Q: The target is an AraC-type arabinose-binding/dimerisation domain-containing protein from Fluviispira, possibly just one domain of it: MPIKRTILKNDKSIFIVKLNLDANDFIAEHSSSAIVTATVTSGLGIFNVGGIENKICQGSFIFMNPDEKHSIQAFESLELIVHHINISHKVSIEAGHICGMTKN

The starting binder is a nanobody: QVQLVESGGGLVQAGGTLKLSCAASGSLSSFRNFAWYRQAPGKQRELVASINSGDIIYYADSVKGRFTISKDNAENTLYLRMNSLKPEDTAVYYCKASRPRGRDSESYWGQGTQVTVSS

Here is the predicted structure of the unmutated complex.
């Protein structure tokens, strides 16, 4: 069950991809040299950044500095738009919207 | 190759309890996500509950408060305890375990165990 990746934009400064995960699929832990943002367009899941598990749902936004390790697990079919932004220095931003799922 | 075998299904009256088990033929130490699915006749297979290697648990709304997922790493076994069973819970129940394959995941499915809840 490969993750469906749809390239929306690909150049030297920016790479934009739409990700579609089936329920209970995941993208294993990895990192990027770019700034990475992820916006959830539908579904539910967990977005792990730097060892912190963020519950995500439609409207959730996650920002990752370069080299932050991250992984994604889908609970329902999950769709995200992901931007990889190449810059020469790090930028800080607060973590995005988090859905009200609980750890049990 | 890992094989998953479900057991513990059967016929039970509404309001009753069943505990499903999913035994793995090998170690689950490389696996990160574990889940129970179910499929009623004429319906699509649906996620019931999942647990990851960090013990983050998800339940479908239809089973919250009634079902409990757990795993036993020493026994390489995934469980689903089902309380307050309803006729709507009648389905074949499948376990699923997933592990990394490159950046993506690969999944293994059990053959299923029938749960029938009579009114």
């Amino acid at each position: 069950m490969p993750i469906k990746r749809t390239i929306l934009k690909n150049d030297k400064s920016i790479f934009i991809v739409k990700l579609n995960l089936d329920a209970n699929d995941f993208i294993a832990e990895h990192s990027s040299s770019a700034i990475v943002t992820a916006t959830v367009t539908s579904g539910l899941g967990i977005f792990n950044v730097g060892g912190i598990e963020n519950k995500i749902c439609q409207g959730s936004f996650i920002f990752m500095n370069p080299d932050e390790k991250h992984s994604i697990q889908a609970f329902e079919s999950l769709e995200l738009i992901v931007h990889h932004i190449n810059i020469s220095h790090k930028v800080s931003i607060e973590a995005g919207h988090i859905c009200g799922m609980t750890k049990n | 190759q890992v094989q998953l075998v479900e057991s513990g299904g059967g016929l039970v009256q509404a309001g009753g309890t069943l505990k499903l088990s999913c035994a793995a033929s090998g170690s689950l130490s490389s696996f990160r996500n574990f889940a129970w699915y179910r499929q009623a006749p004429g319906k699509q297979r649906e996620l019931v509950a999942s647990i990851n290697s960090g013990d983050i648990i998800y339940y479908a709304d239809s089973v919250k408060g009634r079902f409990t997922i757990s795993k036993d790493n020493a026994e390489n076994t995934l469980y689903l305890r089902m309380n307050s069973l309803k006729p709507e819970d009648t389905a074949v129940y499948y376990c699923k375990a997933s592990r990394p394959r490159g950046r993506d995941s690969e999944s293994y499915w059990g053959q299923g165990t029938q749960v029938t809840v009579s009114s």

Where do they meet?

A: The site includes the target's stretch from Ala23 to His30, with Ile3 and Arg5, and a patch around Ile46, Glu53, Gln73 and Phe75. Numbering is sequential along each chain and follows no antibody scheme. All structures and outcomes here are computed predictions, not measurements.

Q: Binder Arg103, in CDR3, lies against target Ile27 and His30 and shares a backbone hydrogen bond with Ala28. What does R103Y do?

A: It gives a predicted loss against the starting design. The mutant has no reliable pose, but a rigid ring may fit this spot less well than arginine's flexible chain.

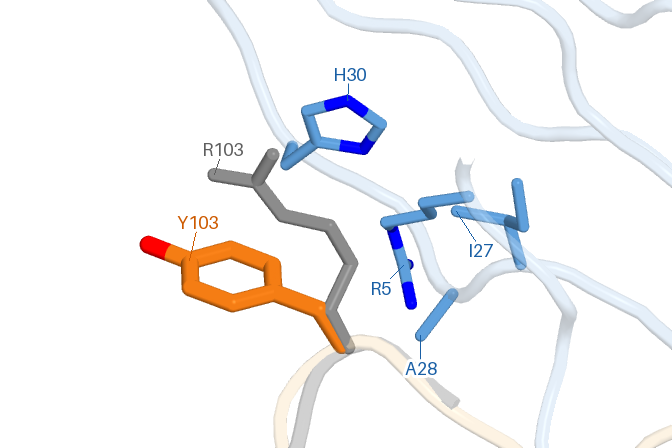
R103Y near target Ile27, Ala28 and His30, with the old side chain gray, the new one orange and target residues blue. The close-ups each come from a single predicted structure, whose polar contacts are dashed; the description keeps to bonds found in a majority of the models.

Q: And R103W, at the same arginine?

A: Predicted affinity is lower, and the placement is again uncertain. Both aromatics give up flexibility and positive charge, and either could matter.

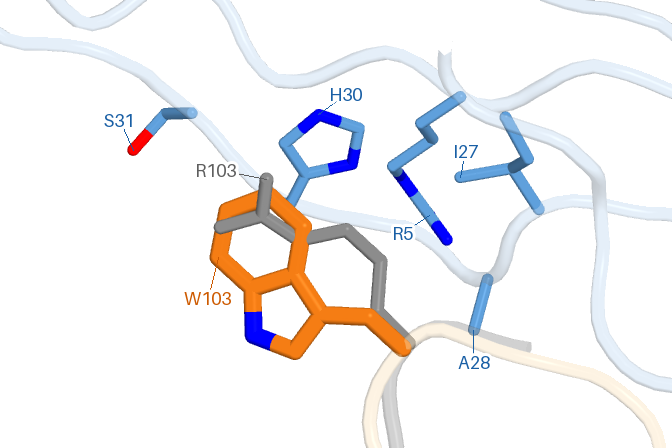
R103W beside target Ile27, Ala28 and His30.

Q: In CDR2, binder Asn52 hydrogen bonds to target Gln73. What about N52G?

A: It is predicted to be tolerated, with no real change, and is not kept. Glycine only grazes Gln73, while binder Ser105 gains hydrogen bonds to target Asp25 and Phe26. The asparagine's bond appears dispensable.

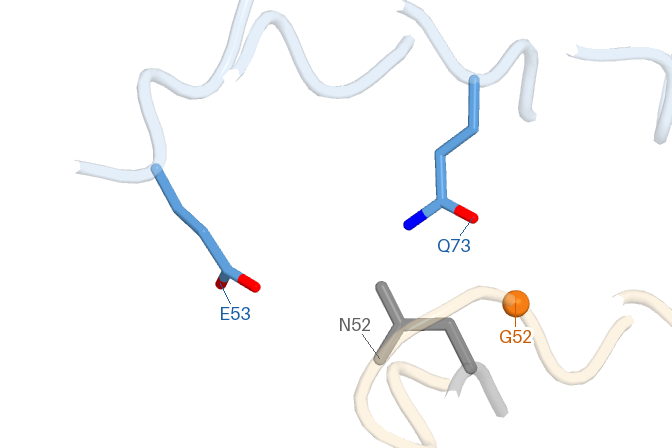
N52G with target Glu53 and Gln73.

Q: Binder Asp104, in CDR3, touches target Ile3 and forms a salt bridge with Arg5. How does D104L fare?

A: It is predicted to destabilize the complex. No dependable pose emerges, but leucine cannot pair with Arg5, and any extra contact with Ile3 presumably fails to compensate.

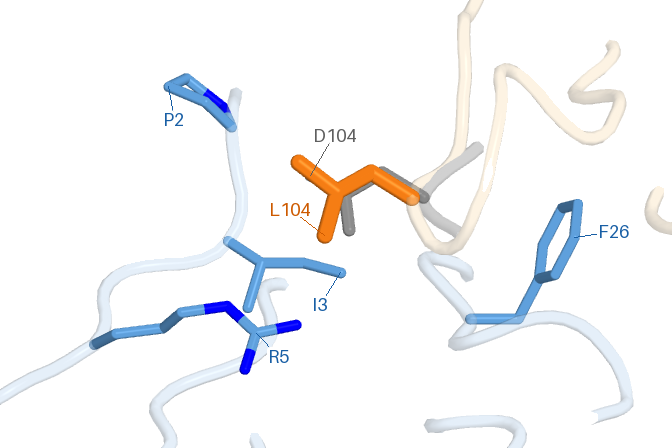
D104L near target Ile3 and Arg5.

Q: Back at binder Asn52 and its bond to target Gln73, what does N52L bring?

A: A predicted gain, making this mutant the best design so far. Leucine rests against target Asn24, Gln73 and Phe75, and binder Asn33 picks up a hydrogen bond to the Asn24 backbone. Nonpolar bulk reaching Phe75 probably offers more than the old polar contact.

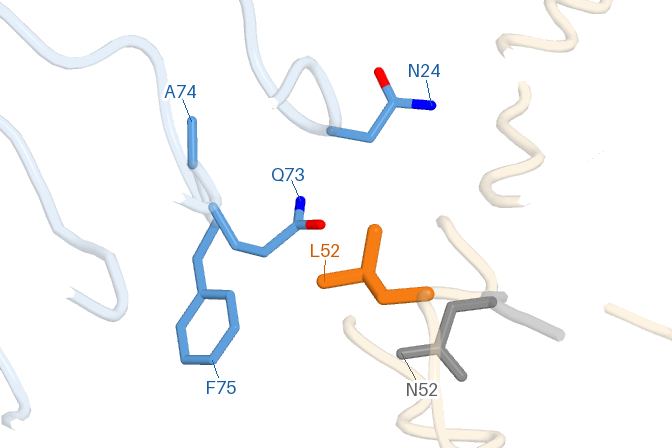
N52L among target Asn24, Gln73 and Phe75, with the old binder superposed on the new pose.

Q: That Asn33, in CDR1, also touches target Phe26 and hydrogen bonds to Gln73. What happens with N33E?

A: The predicted loss is large, and the binder cannot be placed with confidence. Glutamate is longer, cannot donate hydrogen bonds and would put a negative charge near target Asp25, any of which might be responsible.

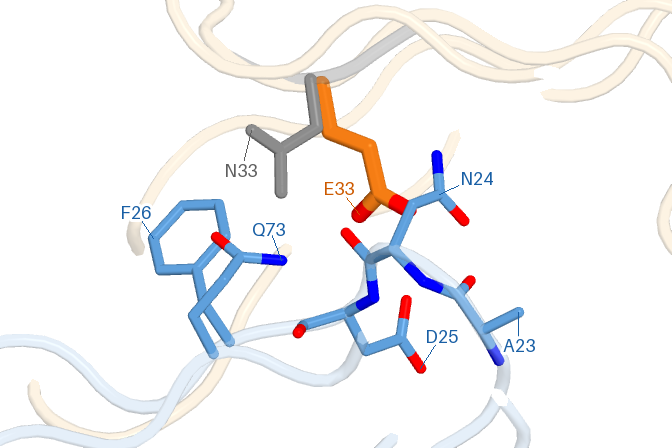
N33E superposed on the earlier design's pose, near target Asn24, Asp25, Phe26 and Gln73.

Q: Binder Leu52 contacts target Asn24, Gln73 and Phe75. How does L52T compare?

A: Predicted affinity is lower than with leucine. The pose is uncertain, but threonine is probably too short to span those residues, consistent with asparagine and glycine also falling short of leucine.

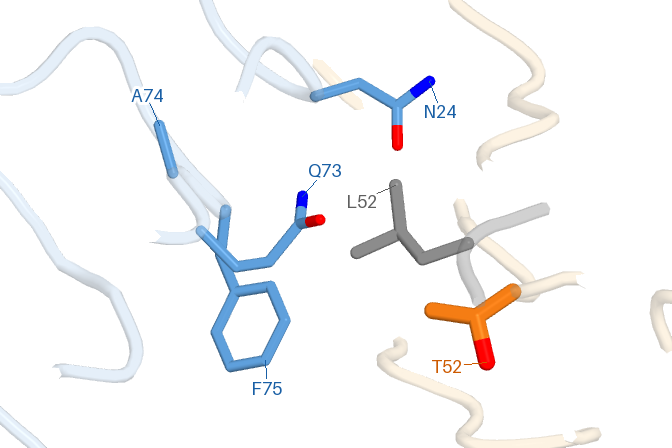
L52T with target Asn24, Gln73 and Phe75.

Q: Binder Ser105, in CDR3, sits against target Asp25 and Phe26, bonding to the Phe26 backbone through both its side chain and its own backbone. What about S105T?

A: It is predicted to be severely damaging, and leaves no trustworthy pose. Threonine keeps the hydroxyl, so the added methyl may crowd a spot where the two backbones run close together.

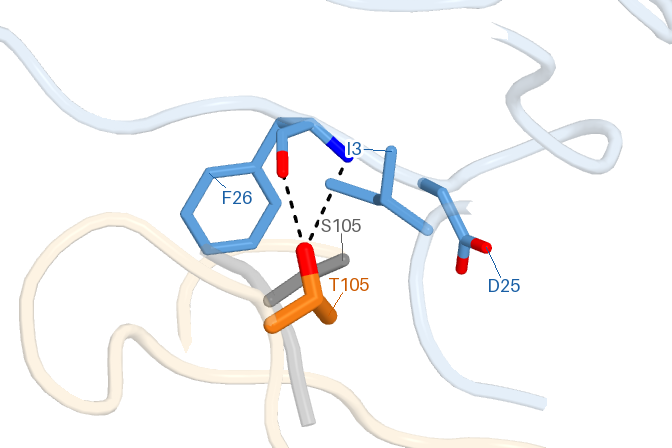
S105T beside target Ile3, Asp25 and Phe26.

Q: Binder Arg32, in CDR1, leans on target Phe26. What does R32N change?

A: Predicted affinity is about level, so arginine stays. Asparagine also touches Phe26, suggesting that this contact needs neither the length nor the charge.

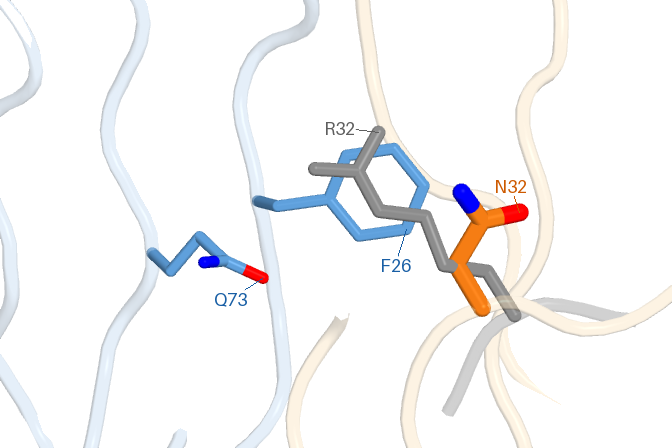
R32N with target Phe26 and Gln73.

Q: In the best design so far, binder Ser98 of CDR3 only brushes target Asn24 and Phe26. What follows from S98F?

A: Predicted affinity is much higher, and the substitution joins N52L. The ring lies against target Asn24 and Asp25, and binder Ser50 gains a hydrogen bond to Asn24. Binder Lys96 loses its salt bridge to Asp25 and its bond to the Ala23 backbone, so covering this underused surface seems to outweigh both.

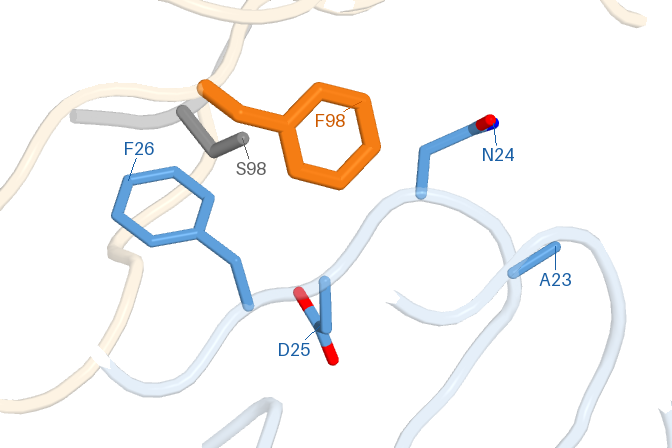
S98F near target Ala23, Asn24, Asp25 and Phe26.

Q: Binder Ile56, in CDR2, now makes only glancing contact with target Ile46. And with I56W?

A: That is predicted to stabilize the complex and is carried forward. Tryptophan reaches target Ile46, Glu53, Lys55 and Phe75 and hydrogen bonds to Glu53, while binder Tyr58 gains a bond to target Glu76. A broad ring with an NH donor plausibly suits this mix of greasy and charged residues.

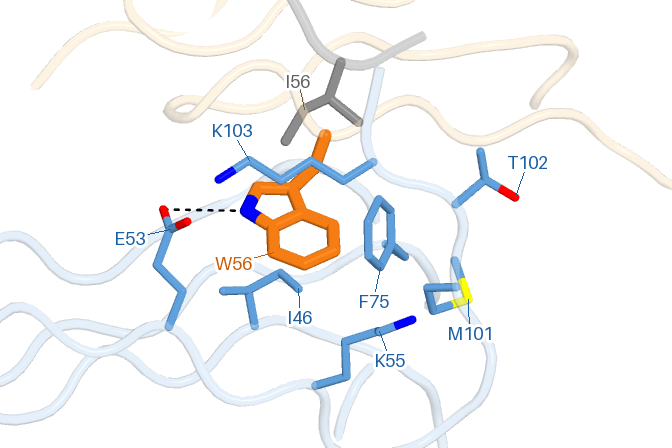
I56W among target Ile46, Glu53, Lys55 and Phe75.

Q: Binder Ser105 keeps its contacts with target Phe26 and now hydrogen bonds to Asp25 too. How does S105G do?

A: A large predicted loss results, with no convincing pose. Glycine removes the hydroxyl and may loosen the loop. Taken with threonine, this suggests the position needs a hydroxyl on the smallest possible side chain.

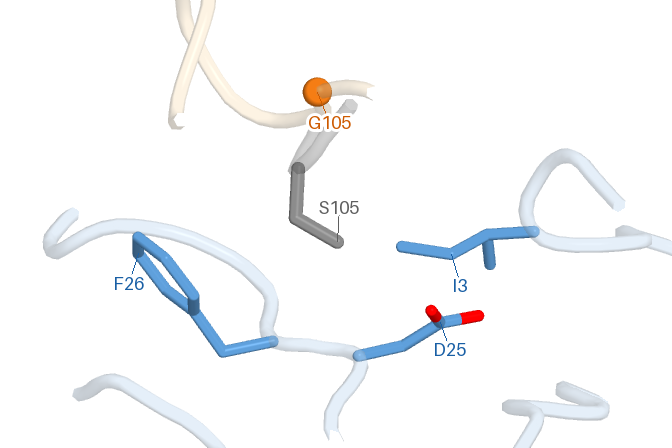
S105G beside target Ile3, Asp25 and Phe26.

Q: Binder Ser50, in CDR2, hydrogen bonds to target Asn24. What about S50I?

A: It is predicted to destabilize the complex sharply. The binder's position is in doubt, but isoleucine cannot make that bond and may crowd Asn24.

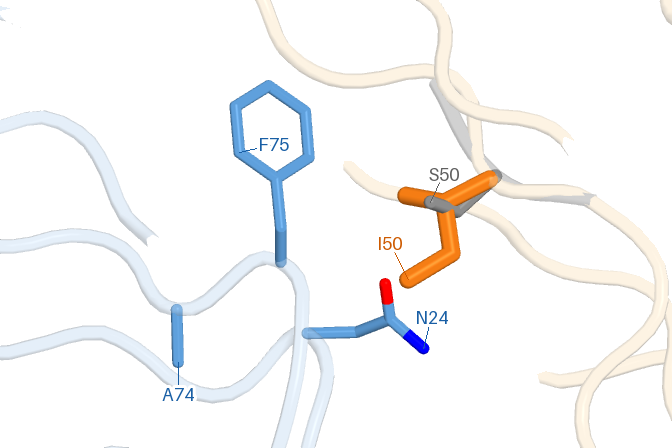
S50I superposed on the earlier design's pose, near target Asn24, Ala74 and Phe75.

Q: Binder Tyr58, also in CDR2, touches target Phe75 and Glu76 and hydrogen bonds to the latter. What does Y58H do?

A: It is predicted to be tolerated without a gain, so tyrosine remains. Histidine keeps the Phe75 contact and loses Glu76, implying that the bond to Glu76 adds little.

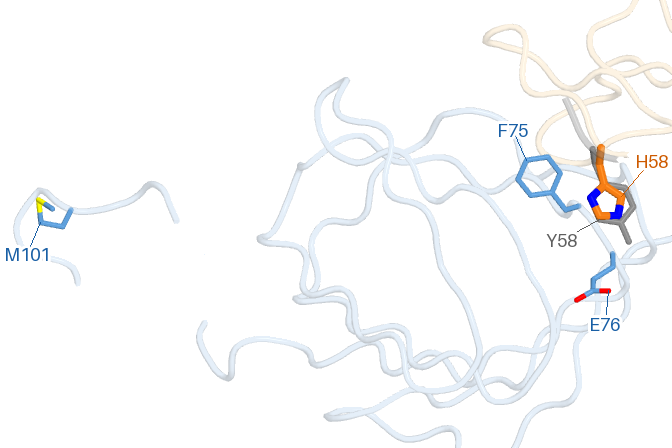
Y58H with target Phe75 and Glu76.

Q: Binder Phe98 covers target Asn24 and Asp25. With Trp56 now present, what does the reversal F98S give?

A: Predicted affinity is far lower. Serine touches target Phe26 instead, and binder Ser50 loses its bond to Asn24. New hydrogen bonds from binder Phe34 and Tyr37 to the target evidently do not make up for this, which supports a major role for the ring.

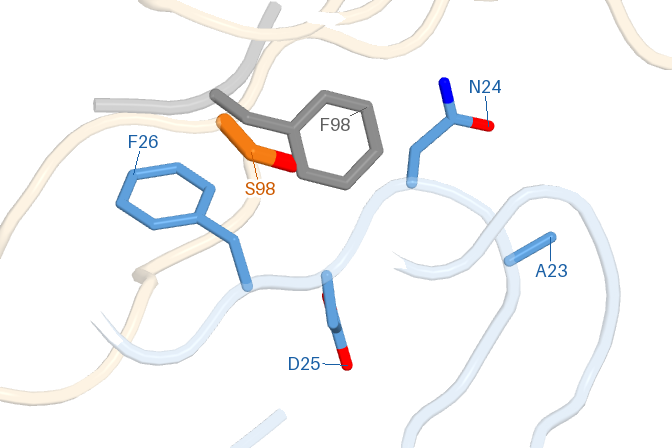
F98S near target Ala23, Asn24, Asp25 and Phe26.

Q: Binder Ser53, in CDR2, hydrogen bonds through its backbone to target Gln73. How does S53F fare?

A: The prediction is essentially unchanged, and serine is retained. Phenylalanine keeps the backbone bond and adds no contact, so the side chain probably matters little.

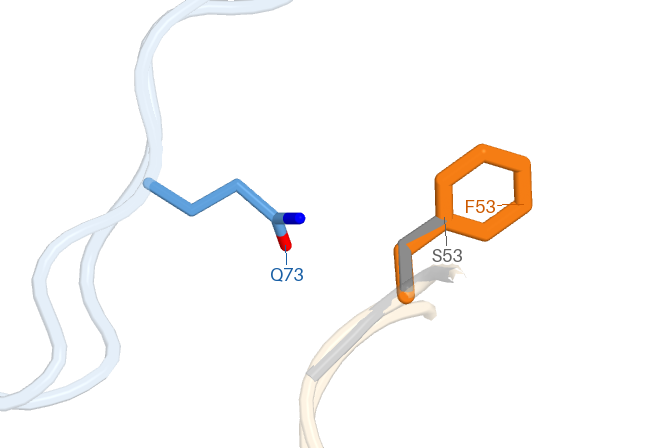
S53F beside target Gln73.

Q: Which design comes out best overall?

A: The one carrying N52L, S98F and I56W, with a confidently modelled interface and a large predicted gain over the start: QVQLVESGGGLVQAGGTLKLSCAASGSLSSFRNFAWYRQAPGKQRELVASILSGDWIYYADSVKGRFTISKDNAENTLYLRMNSLKPEDTAVYYCKAFRPRGRDSESYWGQGTQVTVSS

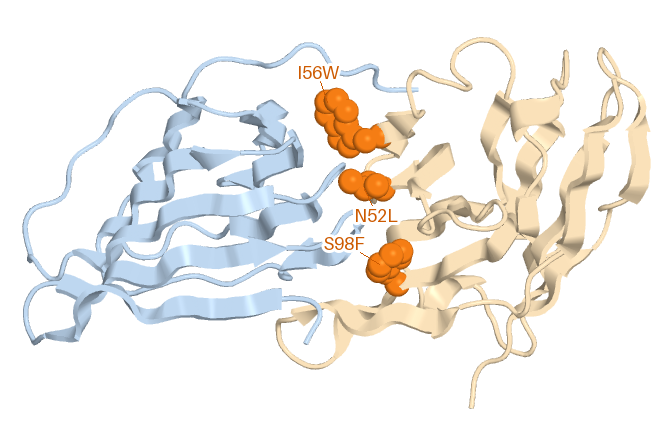
The final complex, with the target pale blue, the binder pale orange and side chains that differ from the start as orange spheres.

Q: What does this target want from a binder?

A: The predictions favor bulky side chains where the starting contacts are thin: phenylalanine at binder position 98 over target Asn24 and Asp25, leucine at 52 against Gln73 and Phe75, and tryptophan at 56 across Ile46, Glu53, Lys55 and Phe75.

They also favor keeping small polar residues along the target's Asn24 to Phe26 stretch, namely binder Asn33, Ser50 and Ser105. Binder Arg103 is preferred beside target Ile27 and His30, as is Asp104 opposite Arg5. Binder positions 32, 53 and 58 look more forgiving, though each is judged on one substitution.

The changes the predictions disfavor are aromatics at 103, leucine in place of the acid at 104, glutamate at 33, isoleucine at 50, smaller side chains at 52 or 98, and either enlarging or removing the side chain of Ser105.